Researcher: A phenylalanine on one helix of the target, a bacterial mRNA interferase, sits among the side chains of a helical minibinder.

The target sequence is MSGNAKTIHRGDLFWIEPDATRGSIPGHRHPHVVIQDDVFNRSRIHTVVVCALTSNLKKANEPGNVLLEVGEGHLPTQSVVVVSQVSSVDKESLGEYIGSLSAERVEQIVDGLRFQQASFFRH

The starting binder is ESEFERALRRLYRAAEEGDREEVRRQVTNIVAMHPSRNRRDVLLLQLAFTQVRAQGEIEDDPEIQRKMQELVRAMQ

The predicted pose of the binder on its target:
């Protein structure tokens, strides 16, 4: 098969089905943003690190989360990036492409992630 | 804690401090370890590179970029 994995870039937003994100709870698909460096996106490594989004805007009050603007990334509903909900998923599990966030926005997400990425990198 | 994990922590701290030489050294060390391709170690590496990239003062370094590409090739 010639065409293979989706071409993905840091900051891209995709729909992901609940069963692909290690979440066991049945539910609706949710948008996720690709946060890993493009060196991995271009590689044959089969996984991608993503961060979940929610339309529950109250989540913006949680430390490190990033409130997006209405319409940002072509998202159908104003959303919050939930930096505590980082997942490693198979590239093949990425659903429909939604849009992309700017590099600056991805940096904000990564800064929030650093706040939530507990002890591993700091000890 | 494995030697790989310790090197990742050193890499992370070096990136936070803007210490380009230490970043290069730790990437070189990690490549020399021939790290495993298991899902956990790949995830740890993916996250570490996200943090190194976020430290903008070092991500434009061509040598660091080449070393990162070399490491990714070794793990794919």
């Amino acid at each position: 098969m010639s065409g293979n994995a989706k071409t993905i870039h840091r900051g891209d937003l995709f729909w992901i089905e609940p069963d692909a994100t290690r979440g066991s709870i049945p539910g609706h698909r949710h948008p996720h943003v690709v946060i890993q460096d493009d060196v991995f996106n271009r590689s044959r490594i089969h996984t991608v690190v993503v961060c979940a989004l929610t339309s529950n805007l109250k989540k913006a009050n949680e430390p490190g989360n990033v409130l997006l603007e209405v319409g940002e990334g072509h998202l159908p509903t104003q959303s919050v990036v939930v930096v505590s909900q980082v997942s490693s998923v198979d590239k093949e599990s990425l659903g429909e492409y939604i849009g992309s966030l700017s590099a600056e926005r991805v940096e904000q997400i990564v800064d929030g992630l650093r706040f939530q990425q507990a002890s591993f990198f700091r000890h | 804690e494995s030697e790989f994990e310790r090197a990742l922590r050193r890499l992370y701290r070096a990136a936070e401090e803007g210490d380009r030489e230490e970043v290069r050294r730790q990437v070189t060390n990690i490549v020399a370890m021939h790290p495993s391709r298991n899902r956990r170690d790949v995830l740890l590496l993916q996250l570490a590179f996200t943090q190194v990239r976020a430290q903008g003062e070092i991500e434009d370094d061509p040598e660091i970029q080449r070393k990162m590409q070399e490491l990714v090739r070794a793990m794919q």

What surrounds that residue, F40?

Modeller: Binder helix 3 packs against it, helped by helix 5, and runs on across the target's strands. Helix 1 lies against target F120 and F121. Every structure and binding effect here, however believable, is computed rather than measured.

Researcher: The starting binder is our parent sequence. What does R9V+F49M+Q51A+R53Y do?

Modeller: Predicted affinity falls sharply, and the mutant has no reliable placement. In the parent, R9 on helix 1 rests against target F120, F121 and H123. On helix 3, F49 covers target V39 and F40, Q51 grazes target R114, and R53 forms a salt bridge with target D37. Losing packing and a charge pair together may be too much.

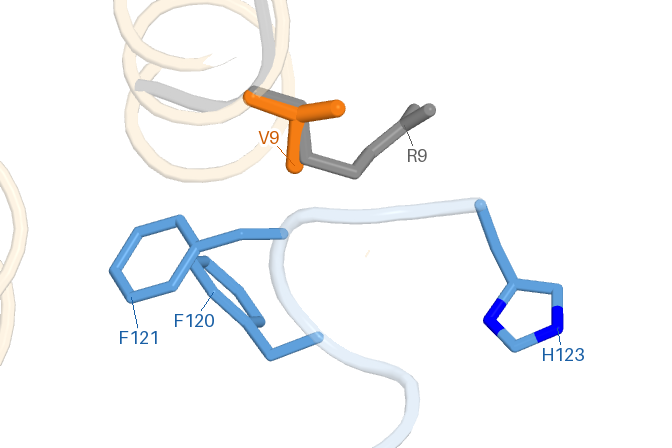
R9V, laid onto the parent's pose near target F120, F121 and H123, with the old side chain gray, the new one orange and target residues blue. Throughout, dashed lines are the polar contacts of just the one model drawn; the discussion ignores those that don't recur across predictions.

Researcher: And L44A+M75L, on helices 3 and 5?

Modeller: Predicted affinity decreases steeply, again without a dependable pose. L44 lies against target F120 in the parent, while M75 only brushes target I45. Alanine offers less nonpolar surface, but the two effects can't be separated.

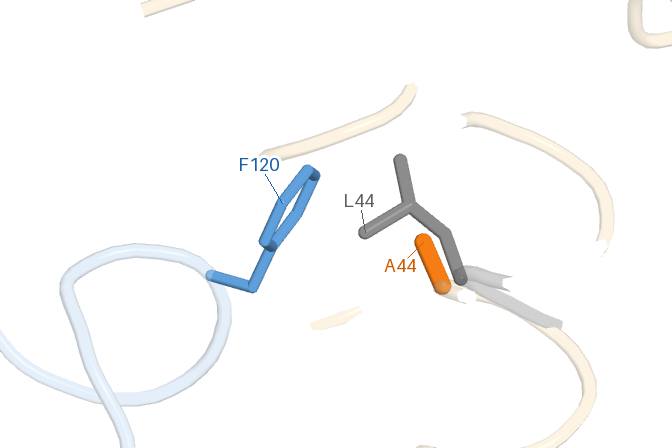
L44A beside target F120.

Researcher: How does F49L+R53A+Q55N+V72I fare?

Modeller: It is computed to be strongly unfavorable, and the binder shifts. L49 keeps target F40 but loses V39, and A53 cannot make the salt bridge to target D37. I72 still meets target V39 and F40, and loop position 55 has no lasting contact either way. The shorter side chains on helix 3 may loosen its hold.

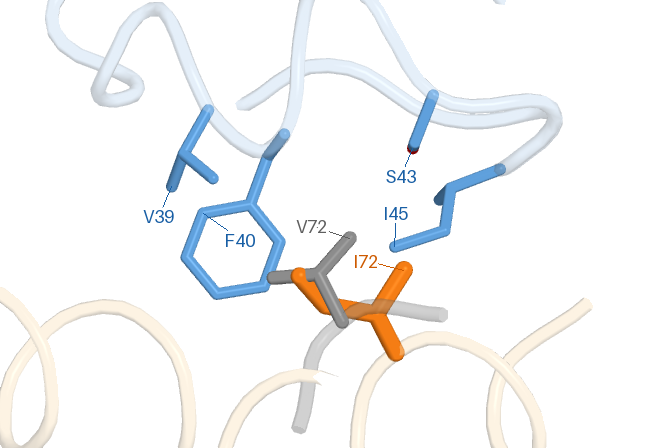
V72I among target V39, F40, S43 and I45.

Researcher: What about E5L+L8A, both on helix 1?

Modeller: There is a large fall in predicted affinity, with no trustworthy pose. The parent's E5 leans on target F120, and L8 just reaches target F121. Such modest contacts don't explain the size of the loss.

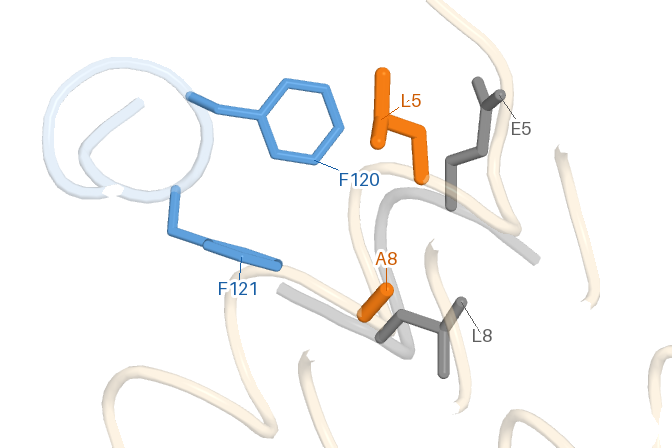
E5L and L8A near target F120 and F121.

Researcher: What happens with R9N+Q51S?

Modeller: Predicted affinity falls a long way, and the placement is uncertain. Both replacements are polar but shorter. Asparagine may not span target F120, F121 and H123 as R9 does, though Q51's faint contact with target R114 is also at stake.

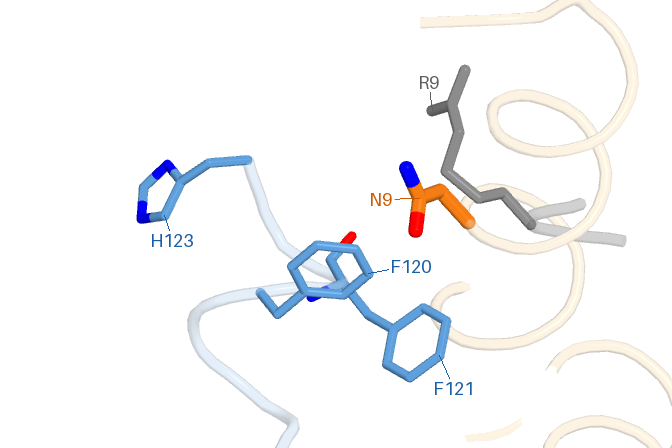
R9N beside target F120, F121 and H123.

Researcher: And V42I+L45V+F49V+T50I, all along helix 3?

Modeller: The set is computed to be very unfavorable, with no convincing pose. In the parent, V42 skims target I45 and T47, L45 and F49 press on target F40, and T50 meets target V110. Shrinking both partners of F40 at once could leave its ring poorly covered.

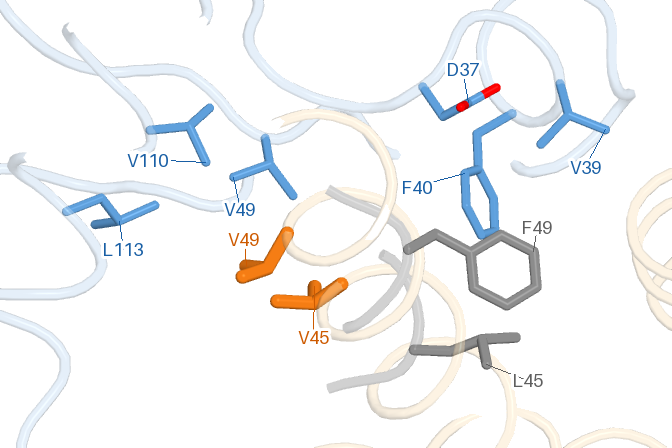
F49V and L45V, laid onto the parent's pose near target D37, V39, F40, V49, V110 and L113.

Researcher: What does L43M+Q51R do on that helix?

Modeller: Predicted affinity rises, and this becomes the parent sequence. Where leucine met target S88, the longer, flexible M43 spreads over target V49, V86, S87 and S88. R51 packs against target V110 and forms a salt bridge with D111, despite the like charge of target R114 nearby. Either mutation could supply the gain.

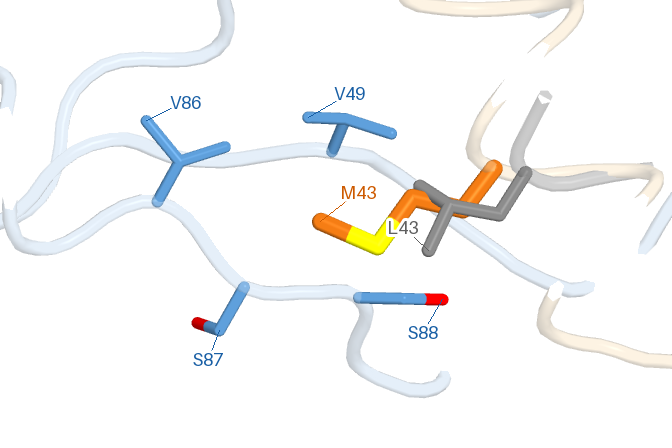
L43M against target V49, V86, S87 and S88.

Researcher: From that parent, how does E5L+V42I+L44A+V72A compare?

Modeller: Predicted affinity decreases. L5 loses a faint contact, while I42 settles against target I45. A44 keeps target F120 but gives up F121, and A72 on helix 5 keeps target F40 but gives up V39. Thinner packing at both patches may outweigh what I42 adds.

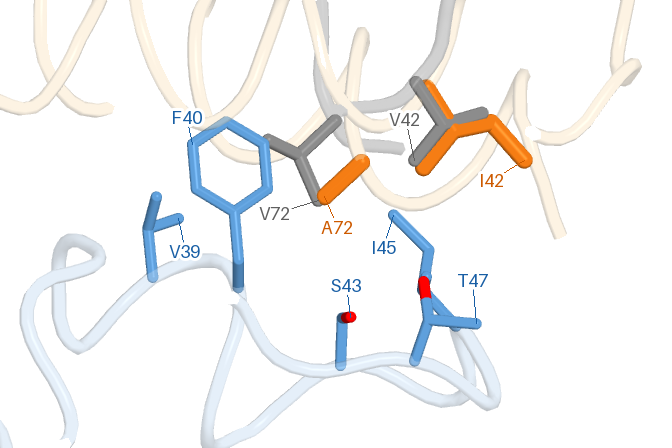
V72A and V42I near target V39, F40, S43, I45 and T47.

Researcher: And E1M+R39K+A54E+Q76S?

Modeller: It is computed to be highly unfavorable, and the pose moves. R39 on helix 3 hydrogen-bonds to target S88 and pairs with D90, whereas K39 only rests on target S87. Lysine keeps the charge but lacks arginine's broad hydrogen-bonding head, which may matter here. E54 gains a salt bridge to target R114. At the chain ends, M1 makes no lasting contact and S76 loses a hydrogen bond to the backbone of target R44.

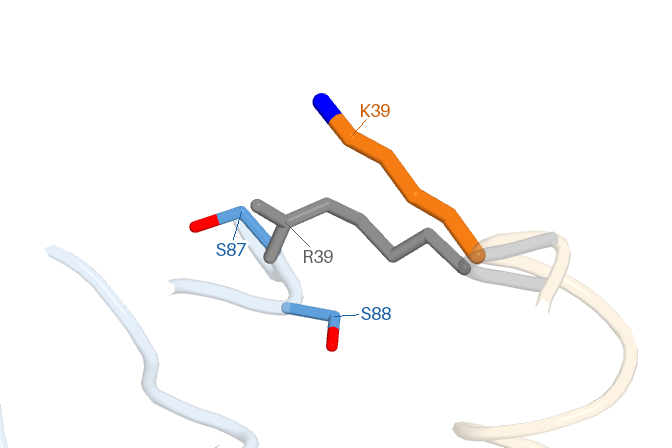
R39K near target S87 and S88, with the old binder laid onto the new pose.

Researcher: What comes of E16K+M43Q?

Modeller: Predicted affinity falls steeply. Q43 retains target V49 and S88 but loses V86 and S87, and a polar amide probably suits those valines less than methionine does. On helix 1, E16 lay near target R114, which could repel a lysine, and K16 holds no contact.

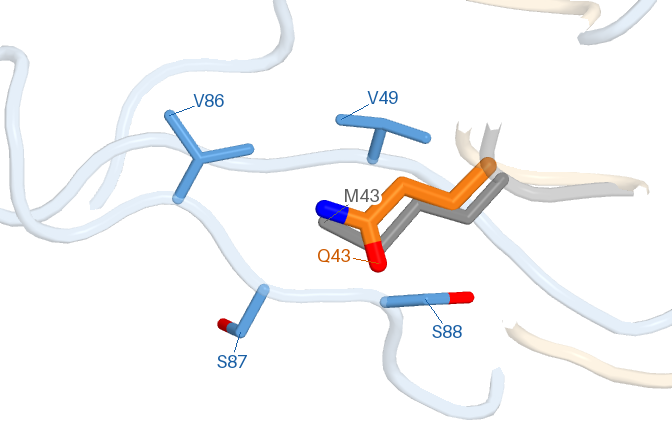
M43Q beside target V49, V86, S87 and S88.

Researcher: How about R39K+Q46L?

Modeller: Predicted affinity decreases greatly, and no reliable pose emerges. The parent's Q46, midway along helix 3, packs against target F40 and V49 while hydrogen-bonding to Q36 and T47. Leucine's side chain cannot make those bonds. R39's links to target S88 and D90 are also at risk, so both mutations are suspects.

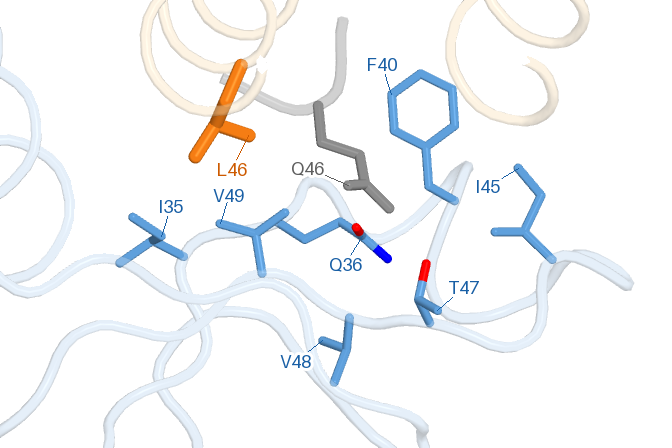
Q46L amid target I35, Q36, F40, I45, T47, V48 and V49.

Researcher: And L47Y+V72F, on helices 3 and 5?

Modeller: The pair is computed to be strongly unfavorable, leaving the placement unresolved. In the parent, L47 fits against target V49 and F120, and V72 against target V39 and F40. Aromatic rings may be too bulky for one or both spaces.

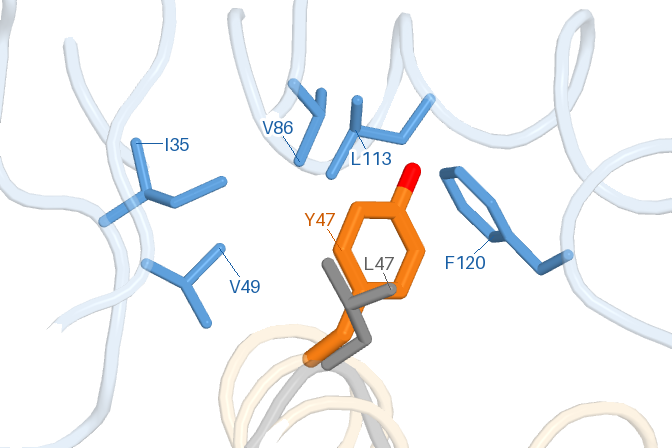
L47Y, laid onto the parent's pose near target I35, V49, V86, L113 and F120.

Researcher: What is the effect of L45M+E59Q?

Modeller: Predicted affinity is about unchanged, so the parent stays. M45 covers target F40 as leucine does, and Q59 on helix 4 removes a negative charge near target E107. Binder Q46 and T50 lose hydrogen bonds while E16 gains a salt bridge to target R114, with no clear net effect.

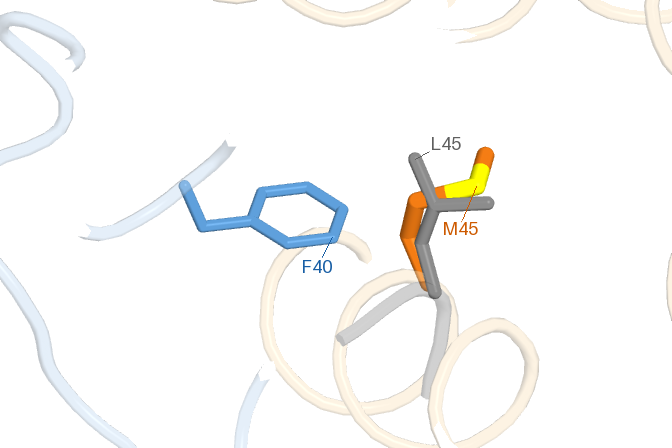
L45M against target F40.

Researcher: What about F49W+T50I?

Modeller: Predicted affinity increases, and both mutations enter the parent sequence. W49 keeps target F40 and adds packing and a hydrogen bond to D37, using a ring NH that phenylalanine lacks. I50 gives up threonine's hydrogen bonds to target R10 and the I35 backbone but still packs against target I35, Q36 and V110. T50I also appeared in a mutant that fared badly, so its benefit may depend on its neighbors, or W49 may carry the gain.

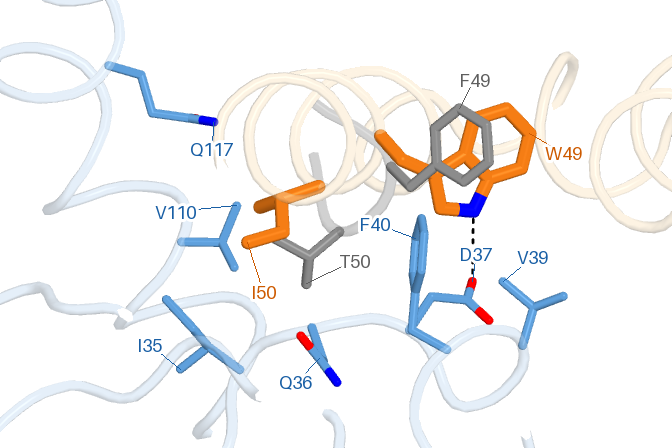
T50I and F49W among target I35, Q36, D37, V39, F40, V110 and Q117.

Researcher: How does V42I+Q76S compare with that parent?

Modeller: Predicted affinity holds roughly steady, and neither mutation is kept. I42 packs against target I45, which valine only grazed. S76 still touches target R44 but loses the hydrogen bond to its backbone. These changes may cancel, or both may matter little.

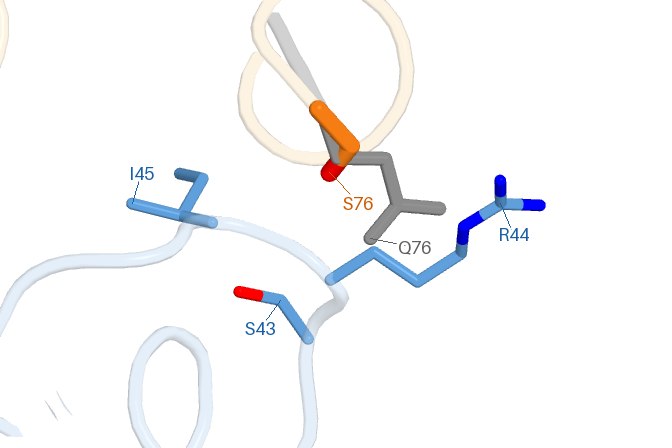
Q76S near target S43, R44 and I45.

Researcher: And L8A+I30L+L44A+L45V?

Modeller: Predicted affinity rises, making this the parent sequence. A8 still grazes target F121, and position 30 on helix 2 has no lasting target contact before or after. A44 keeps target F120 but loses F121, V45 keeps target F40, and R39 regains a hydrogen bond to target S88. These contacts don't readily explain the gain. L8A, L44A and L45V each appeared in poorer mutants, so their effects probably depend on the surrounding sequence.

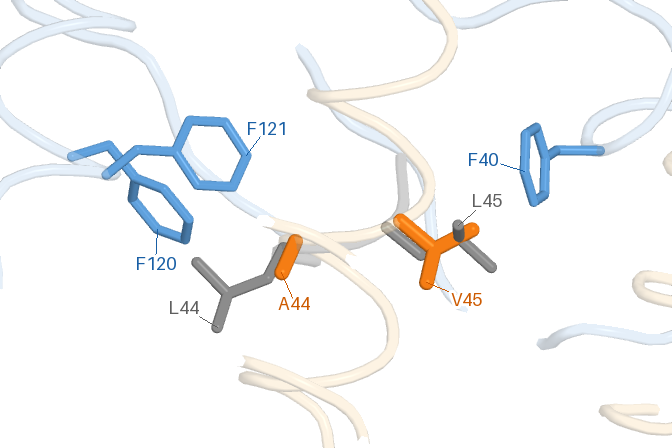
L44A and L45V beside target F40, F120 and F121.

Researcher: What does R13Q+V72P do?

Modeller: It brings a large decrease in predicted affinity. P72 still touches target V39 and F40, but proline lacks a backbone NH and may distort helix 5. On helix 1, Q13 loses a faint contact with target F121, while R9 and Y12 lose hydrogen bonds to the target's backbone.

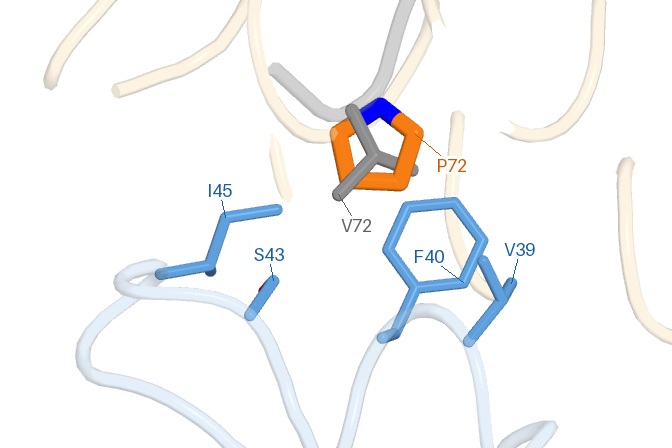
V72P near target V39, F40, S43 and I45.

Researcher: And R40M+Q46K, on helix 3?

Modeller: That is computed to be very unfavorable, and the binder is displaced. M40 packs against target F120, which arginine only brushed. K46, however, holds none of glutamine's contacts with target Q36, F40, T47 and V49, and R39 lets go of target S88. A charged lysine probably fits poorly where a neutral amide both packs and hydrogen-bonds.

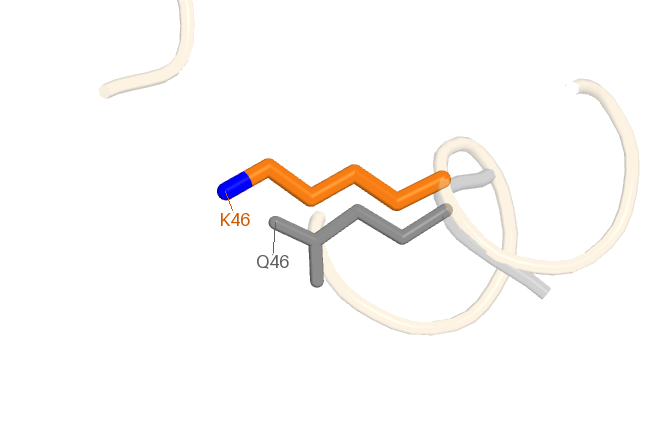
Q46K, with the old binder laid onto the new pose and no target residue close enough to draw.

Researcher: Which design is best overall?

Modeller: The current parent, carrying L8A+I30L+L43M+L44A+L45V+F49W+T50I+Q51R. Its predicted affinity is far above the starting binder's, and its interface is modelled with confidence.

Its sequence is ESEFERAARRLYRAAEEGDREEVRRQVTNLVAMHPSRNRRDVMAVQLAWIRVRAQGEIEDDPEIQRKMQELVRAMQ

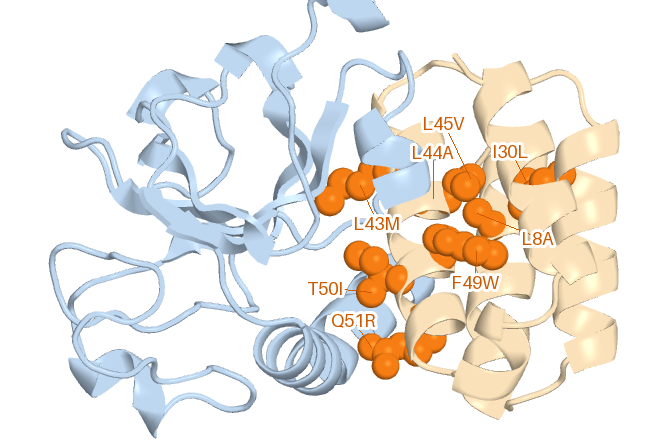
The final complex, with the target pale blue, the binder pale orange and side chains that differ from the start as orange spheres.

Researcher: So what does this target want from a binder?

Modeller: The predictions favor an interface carried by helix 3, with nonpolar packing between well-placed polar groups. Target F40 is covered by an aliphatic residue at binder position 45, tryptophan at 49 and valine at 72. Methionine at 43 suits the strand surface, isoleucine at 50 meets target I35 and V110, and leucine at 47 joins helix 1's R9 and Y12 at the F120 and F121 patch.

For polar contacts, they favor binder R39 toward target S88 and D90, Q46 toward Q36 and the T47 backbone, W49 and R53 toward D37, and R51 toward the V110 backbone and Q117.

They argue against shortening binder R9 or the ring at 49, lysine at 39, a polar residue at 43, replacing Q46, aromatics at 47 or 72, and proline in helix 5. Since every mutant combines mutations, these preferences remain inferences.